Minibinder mutants against [ribosomal protein bS18]-alanine N-acetyltransferase

The target was [ribosomal protein bS18]-alanine N-acetyltransferase from Peptoniphilus.

Target sequence: MKKITRIANKKDVDAIYEIEVENFEFPWSKNSIENAIVKDDLQDIIITEVDRKIVGYISYMIVFDEIHIANVAVKSEFRGQKISLDLFDFLTKMADEKKLKITLEVEEKNKIAFNLYRKYNFKILGKRNDYYGIDRDAYIMWRE

Starting binder sequence: PFRRYSPEEARDILRRLKKRAEEDPHFALKMLRAILYPLEETGNPEEVIAEYRDYIAELEERLR

Here is the predicted structure of the unmutated complex.
Amino acid sequence: MKKITRIANKKDVDAIYEIEVENFEFPWSKNSIENAIVKDDLQDIIITEVDRKIVGYISYMIVFDEIHIANVAVKSEFRGQKISLDLFDFLTKMADEKKLKITLEVEEKNKIAFNLYRKYNFKILGKRNDYYGIDRDAYIMWRE
Amino acid sequence: PFRRYSPEEARDILRRLKKRAEEDPHFALKMLRAILYPLEETGNPEEVIAEYRDYIAELEERLR
């Protein structure tokens, strides 16, 4: 089993889209994914491959010295295989090398994601009420 | 904690996200909300914060 984590390129668009559709109510279009990879100088996508199959990704936007995470997703059949750890190891190593901070929003009730972020030294900076809908609050988390 | 963006920086980000919203309004909305938080927390001018809030409301209504 060979795992590789890297910055996405335009050949990855179809595979990222498949993961988007599986995971999100309002998936990005393929055109939007391609634009994030090749056209938008503020955006990028990190992917993890297992045996040449893309199984997870992080999409983010860099704003000055801050990485703002947009989405984190793993194919359903690869959940529980620590793919999110591979993604976050890469992201945090890159951030440290470039002296970038990382921030994200996570639903208060999403304990699995919250615990993952705590493992990578994210701390709660604040809370937004009703961010994801009525009574669906979000934590704002920050990593130095 | 968050770096304080200048009004010019915040407006440039807003302009870019308005353009992005033409093709990807859900992504643009998510990022606008993410940027609004540090604008409020670091004390950006109320007119800049209002520009973000007004456009966010416009997008929320459009996506309803």
């Amino acid at each position: 089993m060979k795992k590789i984590t890297r910055i996405a390129n335009k050949k990855d668009v179809d595979a990222i889209y498949e993961i988007e559709v599986e995971n999100f109510e309002f998936p990005w279009s393929k055109n939007s994914i391609e634009n994030a990879i090749v056209k938008d100088d503020l955006q990028d996508i990190i992917i993890t491959e297992v045996d040449r199959k893309i199984v997870g990704y992080i999409s983010y936007m860099i704003v000055f010295d801050e990485i703002h995470i947009a989405n984190v997703a793993v194919k359903s059949e690869f959940r529980g295989q620590k793919i999110s750890l591979d993604l976050f190891d890469f992201l945090t190593k890159m951030a440290d090398e470039k002296k970038l901070k990382i921030t994200l929003e996570v639903e208060e009730k999403n304990k699995i994601a919250f615990n993952l972020y705590r493992k990578y030294n994210f701390k709660i900076l604040g809370k937004r009420n009703d961010y994801y809908g009525i009574d669906r609050d979000a934590y704002i988390m920050w990593r130095e | 904690p968050f770096r304080r963006y200048s009004p010019e920086e915040a407006r440039d980000i807003l302009r870019r996200l308005k353009k992005r919203a033409e093709e990807d309004p859900h992504f643009a909305l998510k990022m606008l909300r993410a940027i609004l938080y540090p604008l409020e927390e670091t004390g950006n001018p109320e007119e800049v914060i209002a520009e973000y809030r007004d456009y966010i409301a416009e997008l929320e209504e459009r996506l309803r």

All structures and binding effects were predicted by computation, and none was measured experimentally.

(1) F2I with Y5F was predicted to bind worse than the starting sequence. In the binder's N-terminal loop, F2 had rested against target T103, L125, I140 and W142, whereas isoleucine found no stable partner. F5 stayed against target F64 but lacked the hydroxyl that had hydrogen-bonded to E66. Either loss could have contributed.

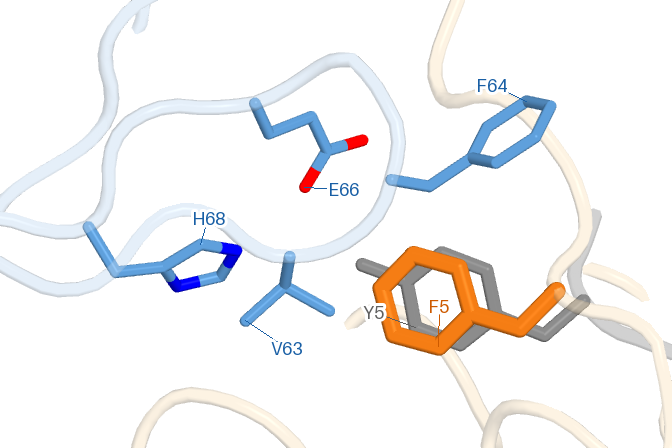
Binder Y5F beside target V63, F64, E66 and H68, with the old side chain gray, the new one orange and target residues blue. Each close-up shows one of several predicted models, with close polar atoms joined by dashes; the discussion ignores those that don't recur across predictions.

(2) P1E with I35A was disfavored by the calculation. The terminal glutamate made closer contact with target W142, but alanine in binder helix 2 gave up most of the packing against target V63 and H68, probably leaving that surface poorly covered.

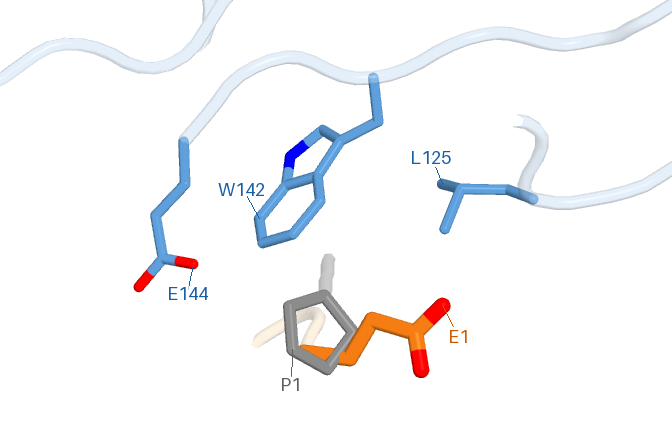
Binder P1E near target L125, W142 and E144.

(3) I13K and R20N, both in helix 1, were together expected to hurt. Lysine brought a charge to hydrophobic target M61 and V63 and lost contact with F64. The shorter N20 lacked arginine's hydrogen bonds to target Q43 and the S32 backbone.

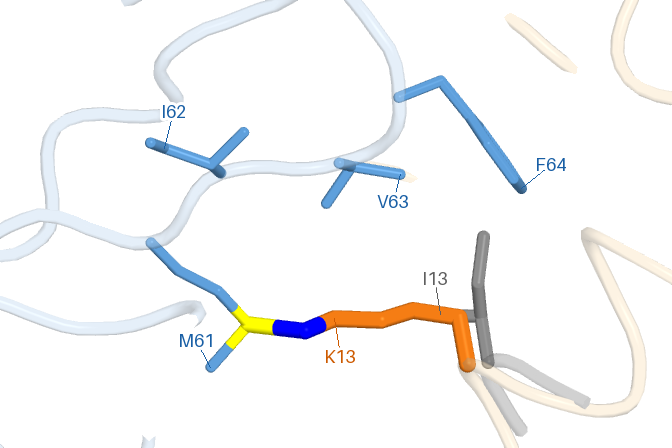
Binder I13K beside target M61, V63 and F64.

(4) H26M with A34N, in helix 2, was predicted to be severely damaging. Methionine preserved the contact with target F26. Where alanine had only grazed the target, asparagine pressed against E105 and hydrogen-bonded to the I69 backbone. These contacts did not explain the decline, although crowding at binder position 34 was one possibility.

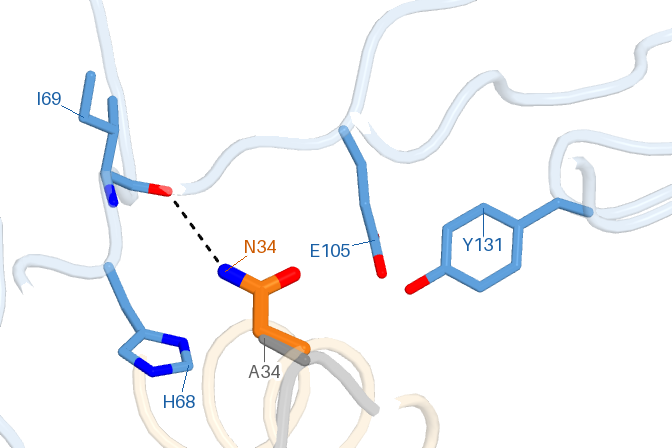
Binder A34N among target H68, I69, E105 and Y131.

(5) P1G with D24N was favored by the calculation and became the parent sequence. The glycine backbone hydrogen-bonded to target E144. In the loop between binder helices 1 and 2, N24 kept contact with target S32 and added W28, whose aromatic ring may suit a neutral amide better than a carboxylate.

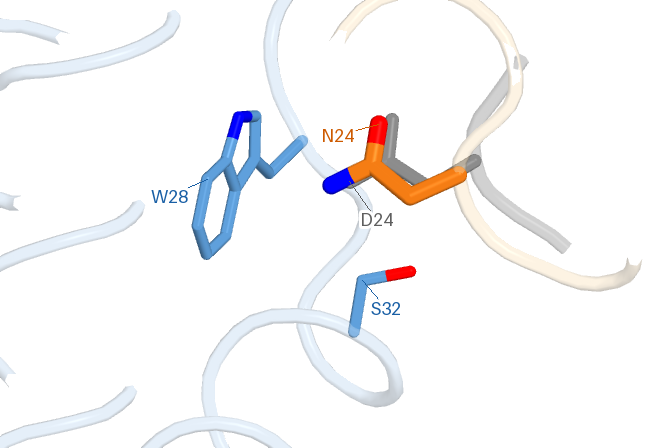
Binder D24N beside target W28 and S32.

(6) R20K, E23D and A34S were together predicted to be advantageous and were carried forward. In the parent model, R20 had formed salt bridges with target D40 and D41; lysine kept the first and hydrogen-bonded to Q43. Binder D23 retained the bond to target N35 and added one from its own backbone to S32. Binder S34 hydrogen-bonded to target H68 and E105 with little added bulk. No single replacement could be credited.

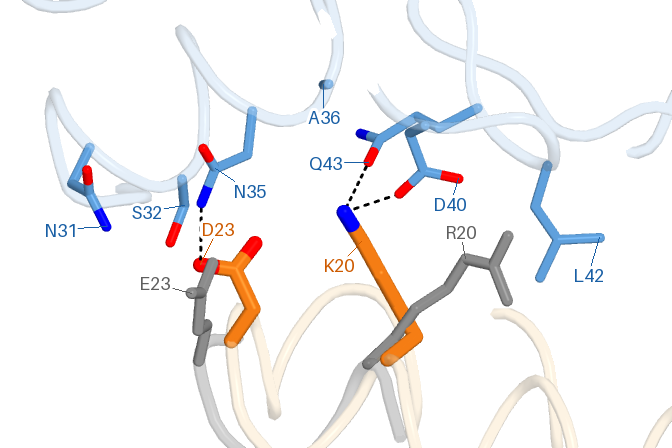
Binder R20K and E23D near target S32, N35, D40 and Q43.

(7) The mutant carrying G1A, R16M and N24Y was predicted to bind worse than the parent sequence. A1 kept the backbone bond to target E144. M16 met target M61 but gave up arginine's salt bridge with D41 and contact with L42. Y24 left target W28 for Q43, and neighboring binder D23 lost its bond to target N35.

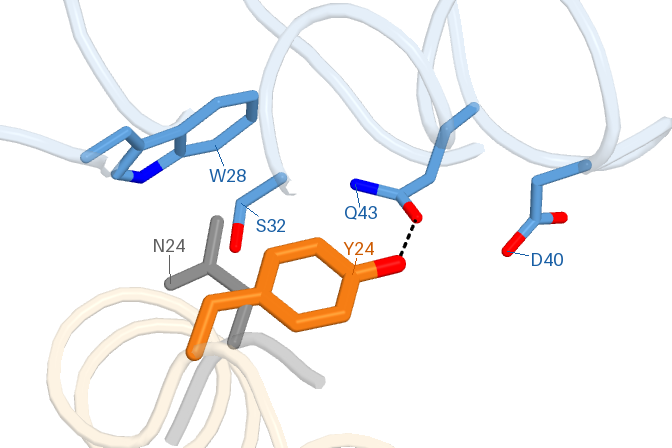
Binder N24Y among target W28, S32, D40 and Q43.

(8) M31S with R33K was predicted to be tolerated, with no clear change, and was not retained. In helix 2, serine still touched target M61 but no longer H68 or A70. K33 stayed against target Y131 without the backbone hydrogen bond to R128. The lost contacts appeared dispensable in this combination.

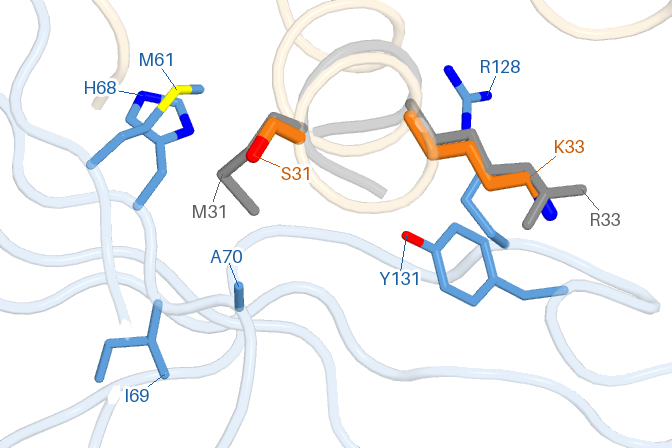
Binder M31S and R33K with target M61, H68, A70, R128 and Y131.

(9) N24Y, F27W and M31L together were strongly disfavored. Y24 lost target W28, and L31 lost target H68 and A70. W27 kept phenylalanine's partners and added target S59, yet binder D23 lost contacts with target S32. The bulkier rings may have shifted the binder around its interhelical loop.

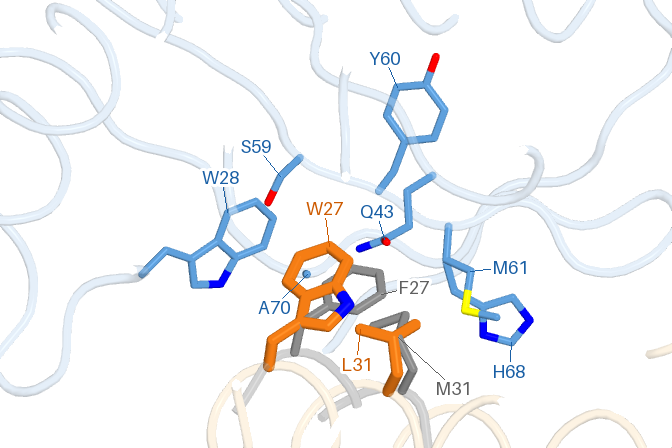
Binder F27W and M31L among target W28, Q43, S59, M61, H68 and A70.

(10) K20P with R33V was expected to hurt binding. Proline removed the salt bridge to target D40 and the hydrogen bond to Q43 and, lacking a backbone NH, may have disturbed helix 1. V33 maintained contact with target R128 and Y131, making proline the likelier cause.

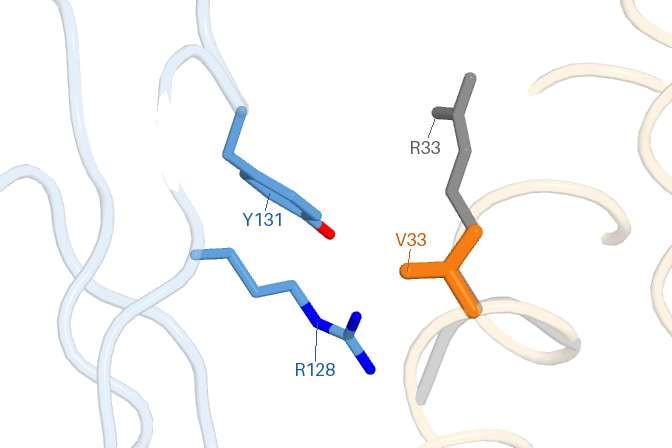
Binder R33V beside target R128 and Y131.

(11) H26R with I35M was predicted to bind better and became the parent sequence. Histidine had simply rested against target F26. Arginine formed a salt bridge with target E20, lay against F24 and W28, and hydrogen-bonded to the F26 backbone. Binder M35 kept target M61 but lost H68, so the gain plausibly came from arginine's fit to an acidic and aromatic patch, although it was not tested alone.

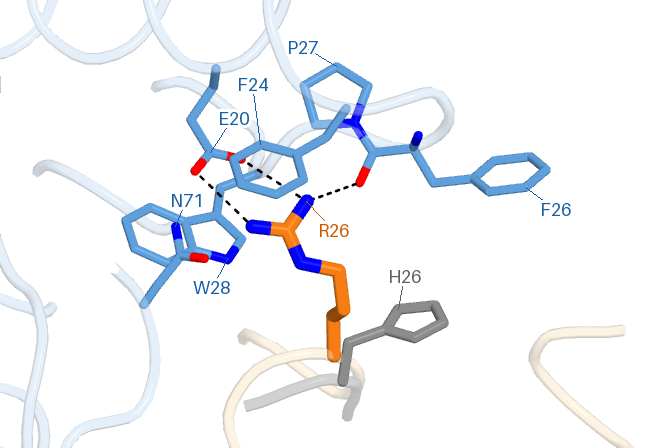
Binder H26R among target E20, F24, F26 and W28.

(12) For R16M with S34L, much worse binding was predicted. M16 moved from target L42 to M61. Leucine exchanged serine's side-chain hydrogen bonds for packing against target H68, T103, L104 and E105, plus a backbone bond to E105. Binder F2 and Y5 also lost contacts. Together with mutant 4, this suggested limited room at position 34.

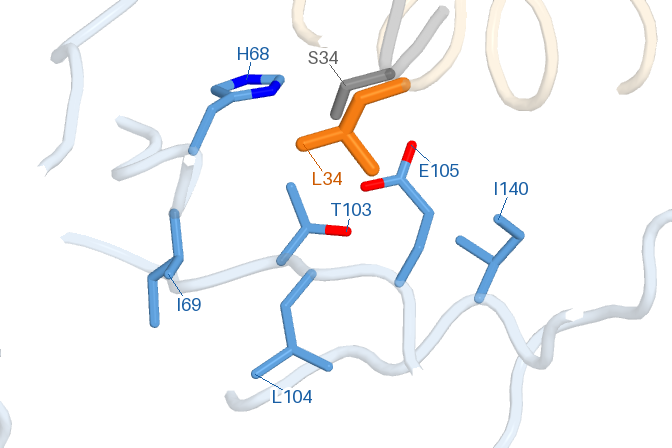
Binder S34L beside target H68, T103, L104 and E105.

(13) D12G, Y37F and E47A left predicted binding essentially unchanged and were not carried forward. Binder positions 12 and 47, in helices 1 and 3, had no lasting contact with the target. F37 lost the hydrogen bond to the target L125 backbone but stayed against G126, R128 and I140, suggesting that the hydroxyl was dispensable.

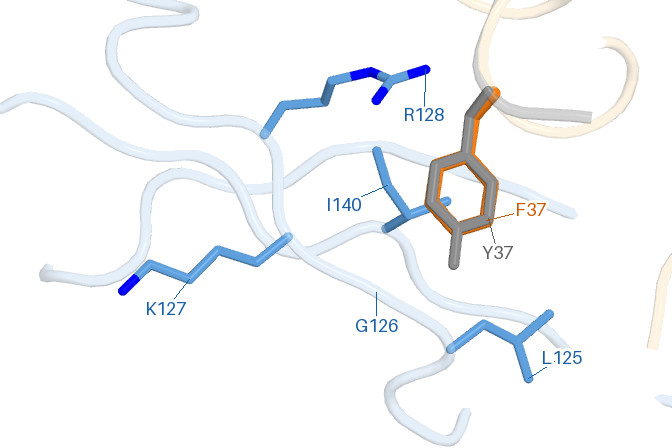
Binder Y37F beside target L125, G126, R128 and I140.

(14) Combining Y5N, N24R and R26V was predicted to be highly damaging. N5 kept target F64 but lost E66, and R24 scarcely reached target W28. V26 touched only target F26, forfeiting the E20 salt bridge and the contacts with F24 and W28. Simultaneous losses at separate patches probably accounted for the large effect.

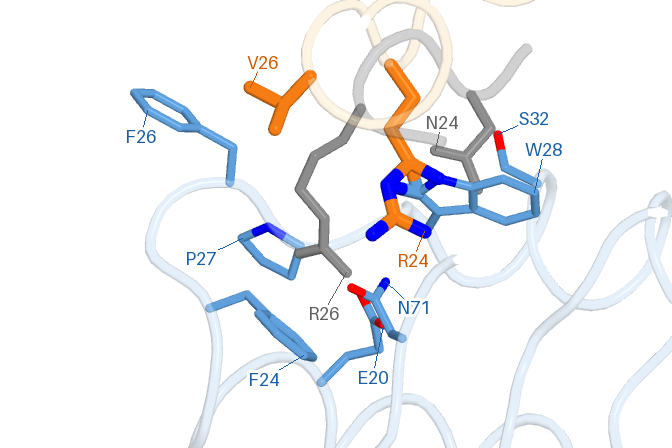
Binder N24R and R26V near target E20, F24, F26 and W28.

(15) K30E with Y55F was neither favored nor disfavored by the calculation, so the parent sequence was kept. E30 remained against target A70 but lost the salt bridge to E105, while position 55 in binder helix 3 stayed out of the interface. The contacts did not explain why the charge reversal was tolerated.

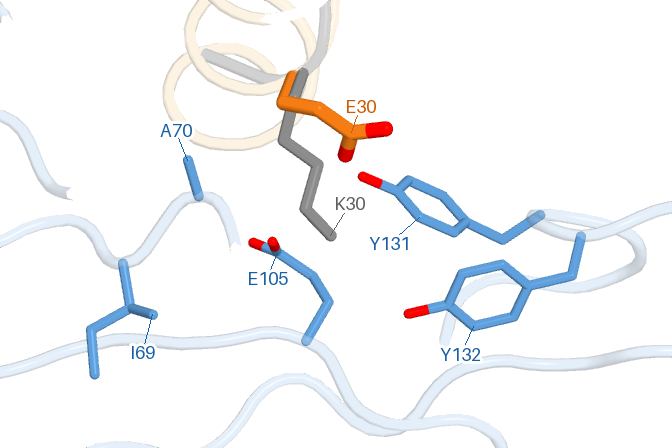
Binder K30E near target A70, E105, Y131 and Y132.

(16) F2L with R3E was predicted to be damaging. Leucine retained target W142 but lost T103, L125 and I140, and E3 lost arginine's contact with target F64. As in mutant 1, an aliphatic side chain seemed unable to cover the surface spanned by the F2 ring.

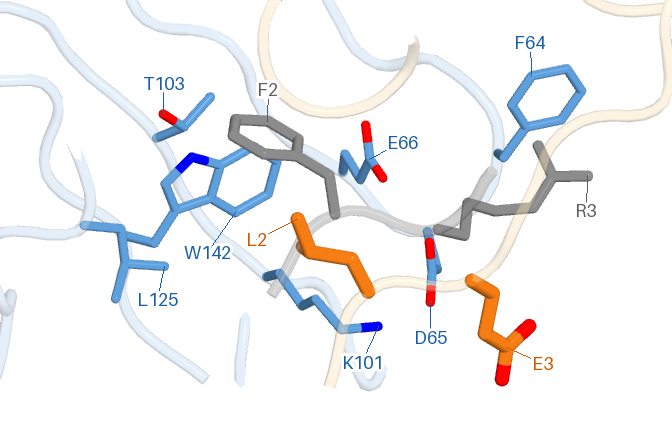
Binder F2L and R3E near target F64, D65, T103, L125 and W142.

(17) N24Q, F27N and E40R were together expected to hurt greatly. Q24 shifted from target W28 to S32. N27 touched target W28 but abandoned Q43, Y60, M61 and A70, probably uncovering a largely hydrophobic site. In helix 2, R40 lost the salt bridge to target R128, whose positive charge it now shared.

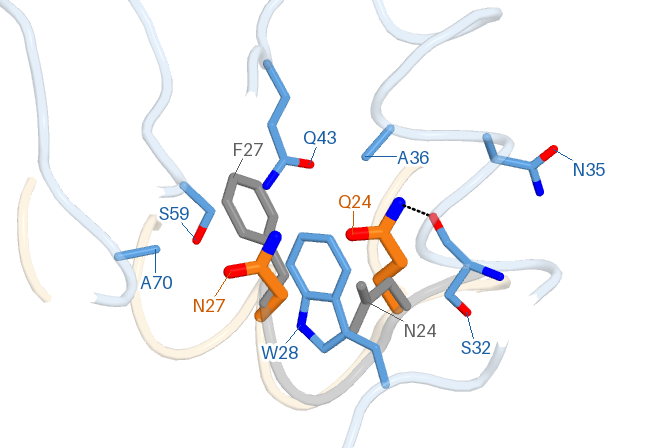
Binder F27N and N24Q among target W28, S32, Q43 and A70.

(18) L17M with K20T was strongly disfavored by the calculation. M17 kept target M61 but lost L42. Threonine lacked lysine's salt bridge to target D41 and hydrogen bond to Q43. With the asparagine and proline mutants, this suggested that binder position 20 needed a long, positively charged side chain.

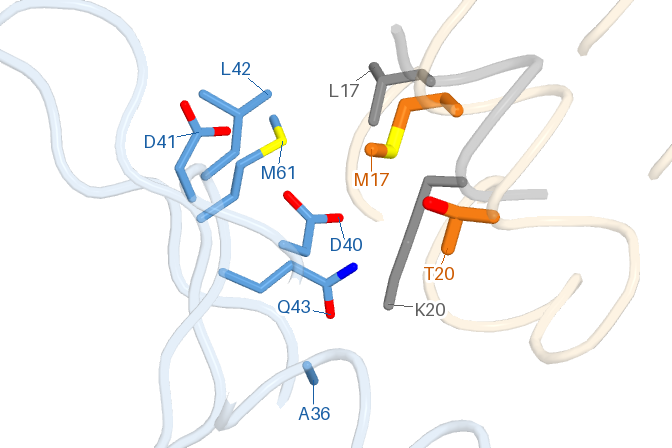
Binder K20T and L17M near target D40, D41, L42, Q43 and M61.

The best design was mutant 11, which carried P1G, R20K, E23D, D24N, H26R, A34S and I35M. It was predicted to bind far better than the starting sequence, with a confidently modelled interface.

Final binder sequence: GFRRYSPEEARDILRRLKKKAEDNPRFALKMLRSMLYPLEETGNPEEVIAEYRDYIAELEERLR

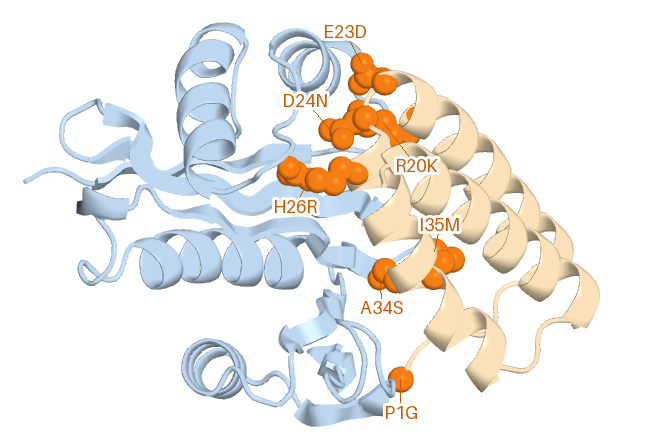
The final complex, with the target pale blue, the binder pale orange and side chains differing from the start as orange spheres.

Because replacements were always made together, preferences at individual positions remained inferences. The predictions favored aromatic binder residues on the target's largely nonpolar patches: F2 against L125, I140 and W142, Y5 against F64 with a bond to E66, F27 against Y60, M61 and A70, and tyrosine or phenylalanine at position 37 against I140. Hydrophobic binder I13, L17 and M35 covered target L42, M61, V63 and F64.

Among polar binder residues, the calculation favored lysine at position 20 for target D40 or D41 and Q43, arginine at 26 for target E20 and its aromatic neighbors, asparagine at 24 for target W28, and a small serine at 34 for target H68 and E105. Binder D23 bonded to target S32 and N35, and binder E40 paired with target R128.

The replacements tolerated at binder positions 12, 30, 31, 33, 47 and 55 suggested some freedom there. The predictions argued against aliphatic residues at position 2, short uncharged residues at 20, side chains larger than asparagine at 24, tryptophan or asparagine at 27, and larger residues such as asparagine or leucine at 34, even where they added contacts.